Biochemist: What are the two sequences?

Structural biologist: The target is a DUF285 domain-containing protein from environmental samples, possibly just one domain: MLGIDLYDMFHIVNDTTTLKPTTKKNTMYSFDVYQGLYYQCSKNIYIGTFDIPYKDLWTIQFKVNSDQCSVYLDDTLVSTFSLANLTQHKLQYEEDKYADQQWFLWREAKQEYESYIMEHKSTLYDPQIKYSIDQLVPDYPTYNKLMEKFERAEQLCYIEDITIDEYKLALKEIDAFVSPIIRNIVVKHT

The starting design is a 64-residue minibinder: MIKFVVMLKQDLNGNYYILISPSDDDDDDDDDDDDDDFPREFSKAAMKAMRKFRKLREREEARR

Backbone model:
């Protein structure tokens, strides 16, 4: 199964972006378009939705003037959205700017933690890794203890009240537990 | 159906930038056989794009 390849998720308006969609034949891509200053998208202004039907490859382009955003697929206009007046939005954003920056830092810390947990958990499901860990210390079950630690660590990802510092501390703590074990199996395995 | 969010951002000079990210509202279970979630590389790419925009905004604010 082929995934979707985005060239870059940061684009200059009026540039051409190539979107290589998945090869799933009944998959449609839907894009909800927001306008605004917030990192947290739910606080921006929704201005429209457009859908891209299945195709092996197409080029998407956004063209913006003072009043409209126009979307082209393979040089064909497929959608036009009226731009919102941002006067009140900009005033509100100045009041919310610090909170929005903290939200972004929180989202970033959460993403780093989740990625660490999922990548290492996936590695631990490798039978060769399990075998190597089981050979390290025959007098206690290091593999089972490690899996239990990761499953508890994963539960943190579903709690909404975790702070930036708590994510960073949790990441540091799980890494301190895991890294010596992984380092030992790499040295002995080679 | 695979859902994305497009954020149309404006800088201090009136230029517009496009940020594309995976949608958090994705309880649509279409025919992605072994894909558990929206691919993590898209979430990483979206976070990287947001950091690029933050740096651009900081540079523009410093210039006035």
């Amino acid at each position: 199964m082929l995934g979707i390849d985005l060239y870059d998720m940061f684009h200059i308006v009026n540039d051409t972006t190539t979107l290589k969609p998945t090869t799933k034949k009944n998959t449609m891509y839907s894009f909800d378009v927001y306008q605004g200053l917030y990192y947290q998208c739910s606080k921006n202004i929704y201005i429209g939705t457009f859908d891209i039907p299945y195709k092996d490859l197409w080029t998407i382009q956004f063209k913006v003037n003072s009043d409209q955003c126009s979307v082209y697929l393979d040089d064909t206009l497929v959608s036009t959205f009226s731009l919102a007046n941002l006067t009140q939005h900009k005033l509100q954003y100045e009041e919310d700017k610090y909170a929005d920056q903290q939200w972004f830092l929180w989202r970033e810390a959460k993403q780093e933690y989740e990625s660490y947990i999922m990548e290492h958990k996936s590695t631990l499901y490798d039978p060769q890794i399990k075998y190597s860990i089981d050979q390290l210390v025959p007098d206690y079950p290091t593999y089972n203890k490690l899996m239990e630690k990761f499953e508890r660590a994963e539960q943190l990802c579903y709690i909404e009240d975790i702070t930036i510092d708590e994510y960073k501390l949790a990441l540091k703590e799980i890494d301190a537990f895991v890294s010596p074990i992984i380092r030992n199996i790499v040295v002995k395995h080679t | 159906m695979i859902k994305f969010v497009v954020m149309l951002k404006q800088d201090l000079n009136g230029n517009y930038y496009i940020l594309i990210s995976p949608s958090d509202d994705d309880d649509d279970d279409d025919d992605d056989d072994d894909d558990d979630d929206f691919p993590r590389e898209f979430s990483k790419a979206a976070m990287k794009a947001m950091r690029k925009f933050r740096k651009l905004r900081e540079r523009e604010e410093a210039r006035r």

Biochemist: Where does it sit?

Structural biologist: The binder's first strand pairs with target residues M28 to G36, its second lies along M9 to V13, and its helix covers Y39, F104 and E108. All structures and effects on binding here are computed, not measured.

Biochemist: The first trial changes the binder with K9->L, Y17->H and E41->Q. What happens?

Structural biologist: K9 hydrogen-bonds to the backbone of target L37 and Y38, Y17 touches target F10 and I12, and E41 has no steady partner. Predicted affinity rises sharply, making this the working design. L9 and Q41 only graze the target, while H17 keeps I12. The binder shifts, bringing its Y16 against target Q35 and L83, so reseating may explain the gain.

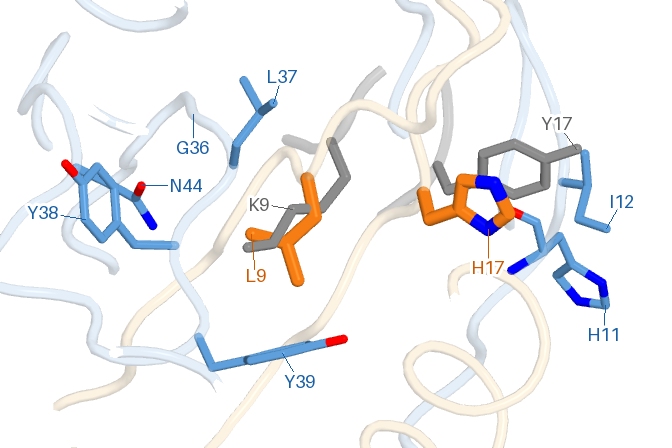
K9->L and Y17->H near target L37, Y38 and I12, with old side chains gray, new ones orange and target residues blue. Dashes in these pictures mark polar contacts in a single prediction; the text counts only contacts that most of the models share.

Biochemist: What about H17->K with I20->F?

Structural biologist: H17 touches target I12, and I20 meets target F31 and F62. The pair underperforms in silico. K17 moves to target N14, while F20 adds F10, H11 and I60 as the binder shifts. More contact evidently need not mean a better fit.

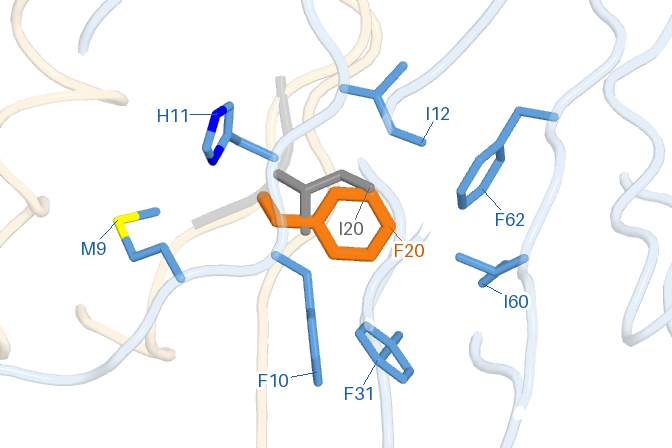
I20->F among target F10, H11, F31, I60 and F62.

Biochemist: And F4->V with M7->Q?

Structural biologist: F4 rests on target Y29 and F31, and M7 on target C41. This comes out ahead in the prediction and becomes the working design. The binder shifts, with V4 keeping F31 and the strand pairing. Q7 retains C41, and its amide adds a hydrogen bond to target N44, a plausible source of the gain.

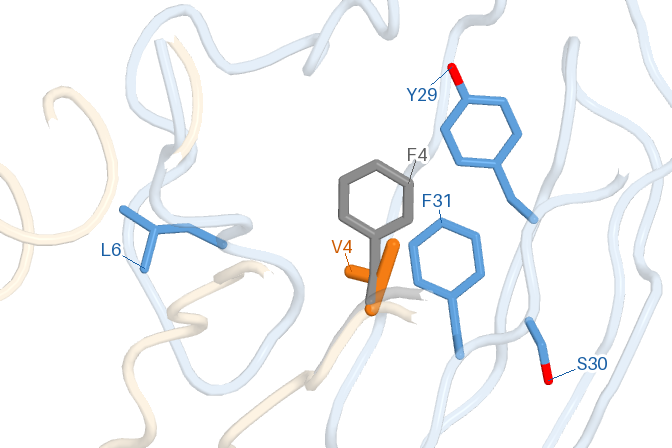
F4->V beside target Y29, S30 and F31.

Biochemist: How do I18->Q and R54->F fare?

Structural biologist: I18 contacts target F62, and R54 lies against target Y39 and F104. Predicted affinity falls. Q18 hydrogen-bonds to target H11 and T17, while F54 trades F104 for Q101. A polar amide may suit the aromatic F62 poorly, though the binder also shifts.

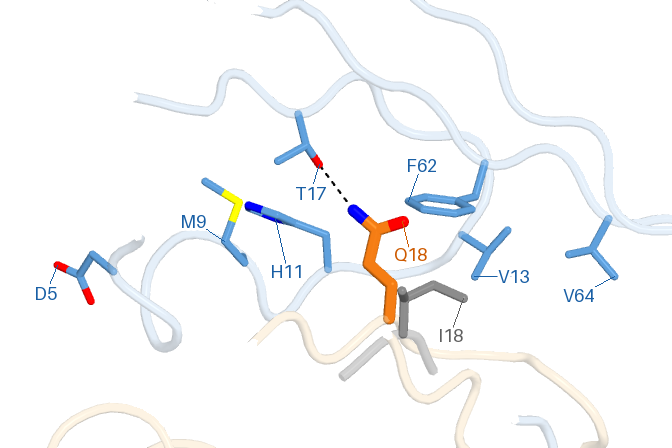
I18->Q near target H11, T17 and F62.

Biochemist: Suppose we take Q10->L, S43->D and R54->Y.

Structural biologist: Q10 hydrogen-bonds to target K90, S43 brushes target Q111, and R54 has Y39 and F104. The trio scores above the working design and replaces it. L10 meets target L37, Y54 keeps both aromatic partners, and D43 takes over a salt bridge to target R107 from binder D24. Matching hydrophobic and charged surfaces probably helps, but no change is isolated.

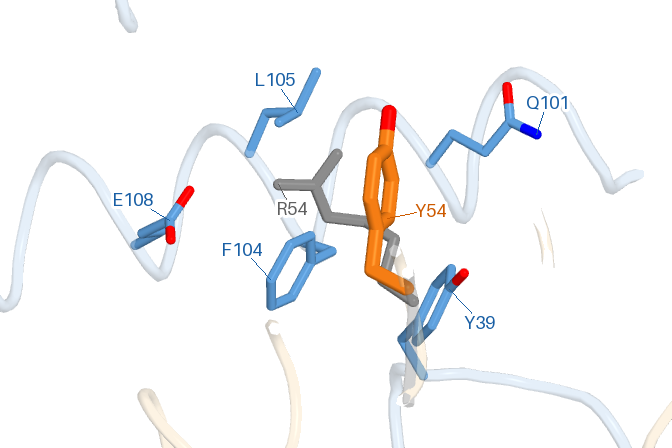
R54->Y beside target Y39 and F104.

Biochemist: What of V4->L, P39->L and F42->V?

Structural biologist: V4 touches target F31, P39 has no steady partner, and F42 skims target I4. Predicted affinity is essentially unchanged, so the working design stays. L4 reaches target Y29, while L39 and V42 contribute little contact. These positions seem tolerant, unless their effects cancel.

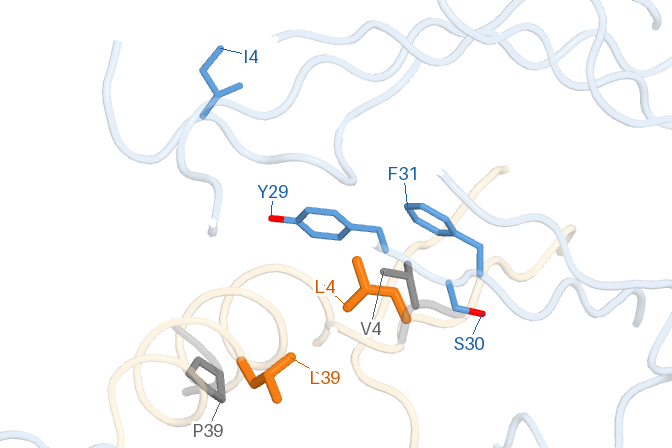
V4->L and P39->L, with target I4, Y29 and F31.

Biochemist: And F42->V alongside I2->V and V5->I?

Structural biologist: F42 skims target I4, I2 lies on T27 and Y29, and V5 on Y34 and C41. This comes out behind in the prediction. V2 and I5 keep the same partners and V42 grazes target L6, so the contacts don't explain the drop.

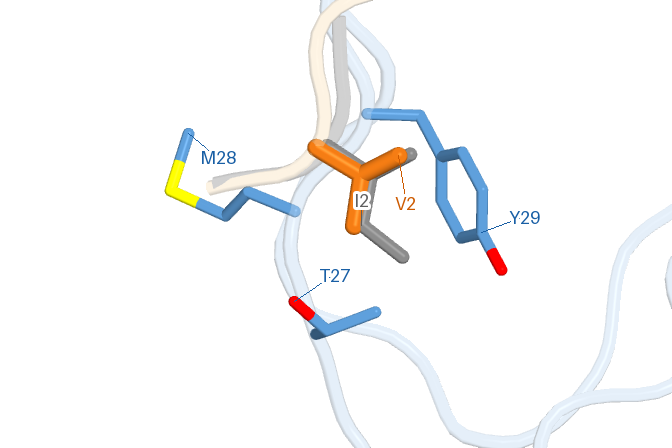
I2->V beside target T27, M28 and Y29.

Biochemist: What if F42->V accompanies I18->V?

Structural biologist: Here the other starting contact is binder I18 against target F62. The pair is expected to reduce affinity. V18 still reaches F62, and V42 has no steady partner. Since V42 also appears in a neutral trial, I suspect the shorter valine at 18 fits less snugly.

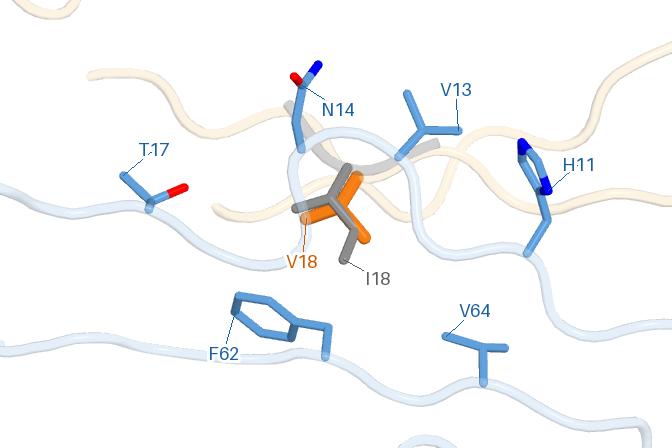
I18->V near target V13, F62 and V64.

Biochemist: How about L9->Y, Y16->Q and F38->H?

Structural biologist: L9 grazes target G36, Y38 and N44. Y16 hydrogen-bonds to target Q35 and touches V64 and L83, while F38 meets target I4. Predicted affinity falls steeply. Q16 keeps only V64, H38 loses I4, and Y9 takes target L37 as the binder shifts and its L10 loses hold. Losing the tyrosine's broad contact at 16 may contribute.

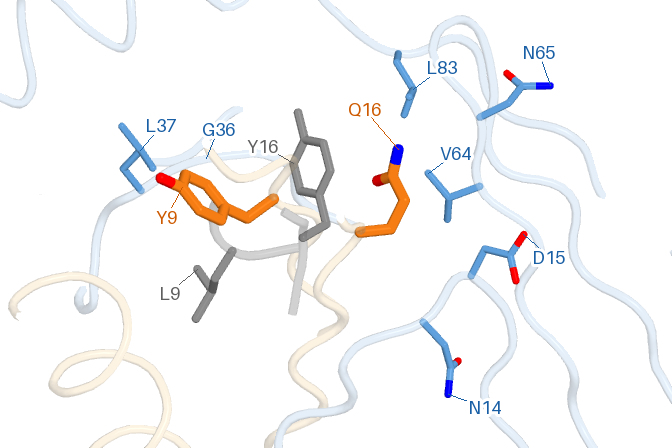
Y16->Q and L9->Y, with target L37, V64 and L83.

Biochemist: What do K3->H, Q41->F and R51->F do?

Structural biologist: K3 brushes target S30, Q41 has no steady partner, and R51 touches target F104 and forms a salt bridge with E108. The result scores far below the working design. H3 changes little and F41 finds target L2. F51 keeps both neighbours but cannot pair charges, and binder D43 loses its bridge too. Those lost salt bridges are likely costly.

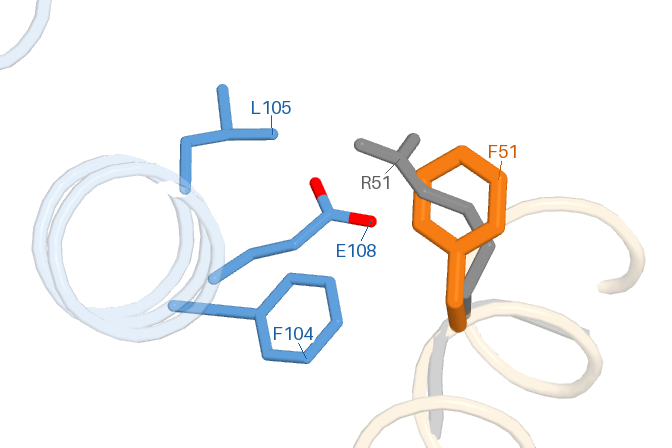
R51->F beside target F104, L105 and E108.

Biochemist: And V5->M, L19->M and F42->L?

Structural biologist: V5 contacts target Y34 and C41, while L19 and F42 skim target M9 and I4. The prediction is about level, and the working design stands. M5 loses Y34, M19 gains target F10, and L42 has no steady partner. Gains and losses may balance.

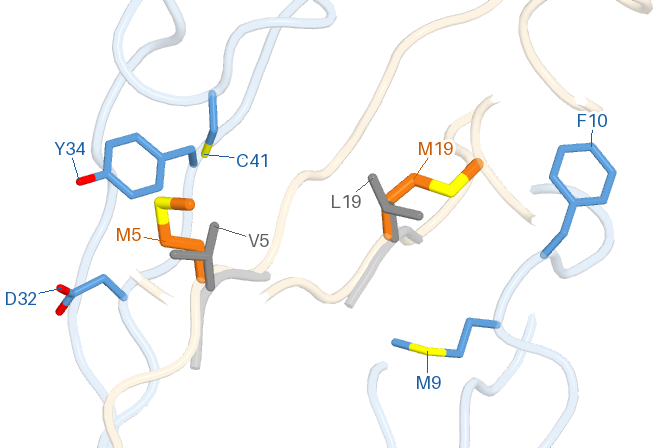
V5->M and L19->M, with target F10, Y34 and C41.

Biochemist: Now V4->L with L10->M and H17->R?

Structural biologist: In the working design, these touch target F31, L37 and F10, respectively. The variant underperforms in silico. L4 adds target Y29, M10 adds L86 and K90, and R17 swaps F10 for I12. Lysine at 17 also features in a predicted loss, so long, positive side chains may be unwelcome there.

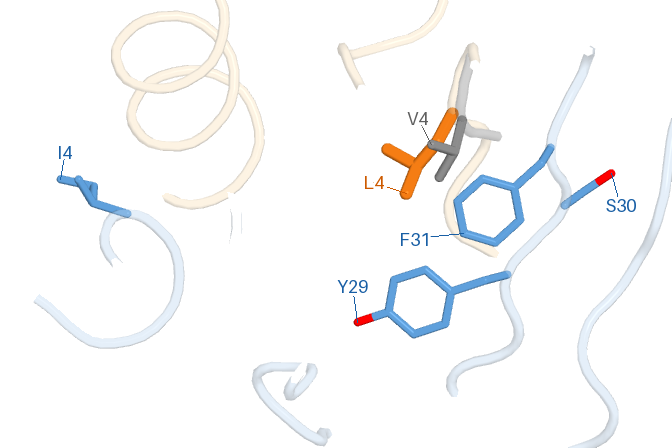
V4->L beside target Y29, S30 and F31.

Biochemist: What follows from M50->W and R57->V?

Structural biologist: M50 rests on target Y39 and F104. R57 lies against target L37 and hydrogen-bonds to its backbone and to Y93. A large reduction in affinity is expected. W50 keeps both partners, but V57 has no steady contact. Valine lacks arginine's reach and hydrogen-bond donors, which probably matters.

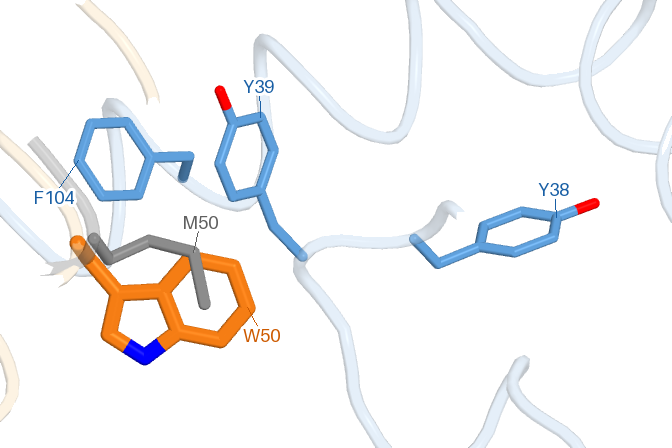
M50->W beside target Y38, Y39 and F104.

Biochemist: Take I2->W, Y16->H and I18->H.

Structural biologist: I2 touches target T27 and Y29, Y16 has Q35, V64 and L83, and I18 has F62. This comes out far behind in the prediction. W2 adds target T22, H18 adds H11 and T17, and H16 bonds to V13 and Q35 but loses L83. The polar rings may serve this hydrophobic patch poorly.

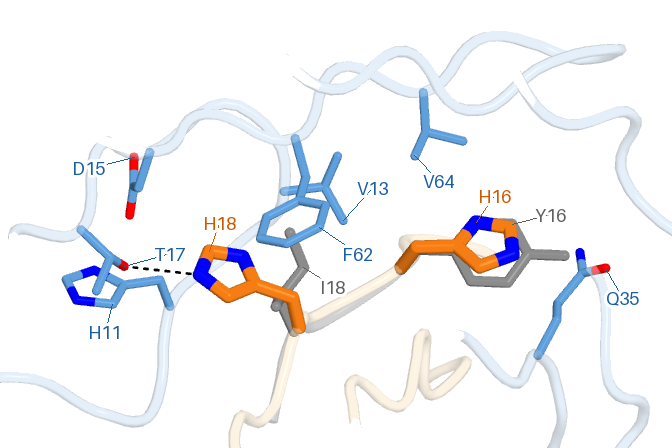
Y16->H and I18->H near target Q35, F62 and V64.

Biochemist: And M1->F, F53->I and R57->S?

Structural biologist: M1 contacts target M28 and S30, F53 meets Y39, and R57 holds L37 and Y93. Predicted affinity drops sharply. F1 keeps its partners, I53 only grazes Y39, and S57 has no steady contact. Suspicion again falls on losing the arginine, though a weaker hold on Y39 could contribute.

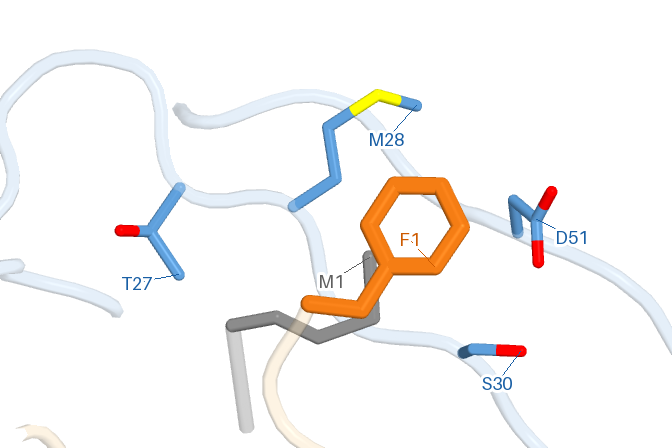
M1->F beside target M28 and S30.

Biochemist: What about L9->S, I18->W and D36->W?

Structural biologist: L9 brushes target G36, Y38 and N44, I18 touches F62, and D36 has no steady partner. The set scores far below the working design. S9 grazes only G36, W36 reaches target M118, and W18 spreads across H11, V13, T17, I60 and F62. Binder Y16 loses L83, perhaps displaced by the bulky ring at 18.

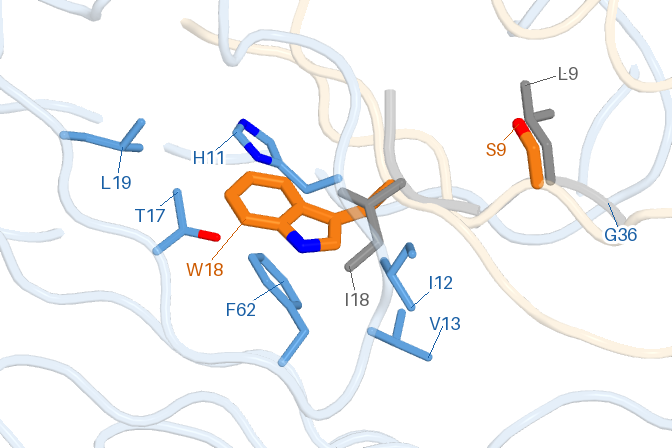
I18->W and L9->S, with target H11, V13, G36 and F62.

Biochemist: Which design is best overall?

Structural biologist: The one carrying K9->L, Y17->H, E41->Q, F4->V, M7->Q, Q10->L, S43->D and R54->Y. Its modelled interface is confident, and its predicted affinity is far above the start's: MIKVVVQLLLDLNGNYHILISPSDDDDDDDDDDDDDDFPRQFDKAAMKAMRKFYKLREREEARR

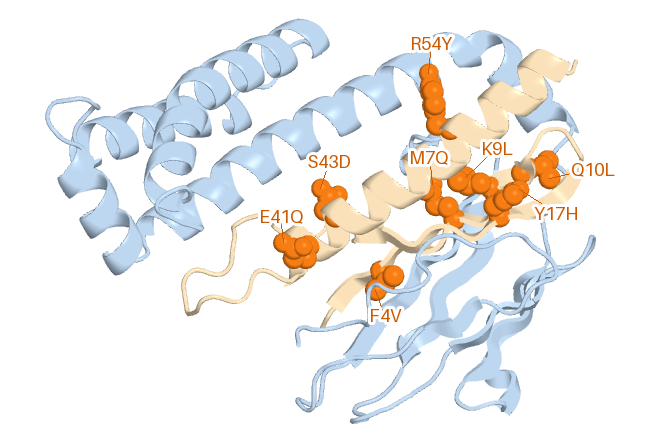
The whole final complex, with the target pale blue, the binder pale orange and changed side chains as orange spheres.

Biochemist: So what does this target want from a binder?

Structural biologist: The predictions favor a strand paired along target M28 to G36, with aliphatic side chains at binder positions 2, 4, 5, 6, 8, 9 and 10, and glutamine at 7 reaching target N44. On the second strand, they favor tyrosine at 16 against target Q35, V64 and L83, and isoleucine at 18 against F62.

On the helix, they favor binder M47, M50, F53 and Y54 covering target Y39 and F104, with D43 and R51 pairing with target R107 and E108, and R57 bonding to target L37 and Y93.

Because the changes come in groups, the cautions are inferences: avoid short residues at 57, losing the charge at 51, long positive residues at 17, replacing Y16, and smaller, polar or bulky substitutes at 18.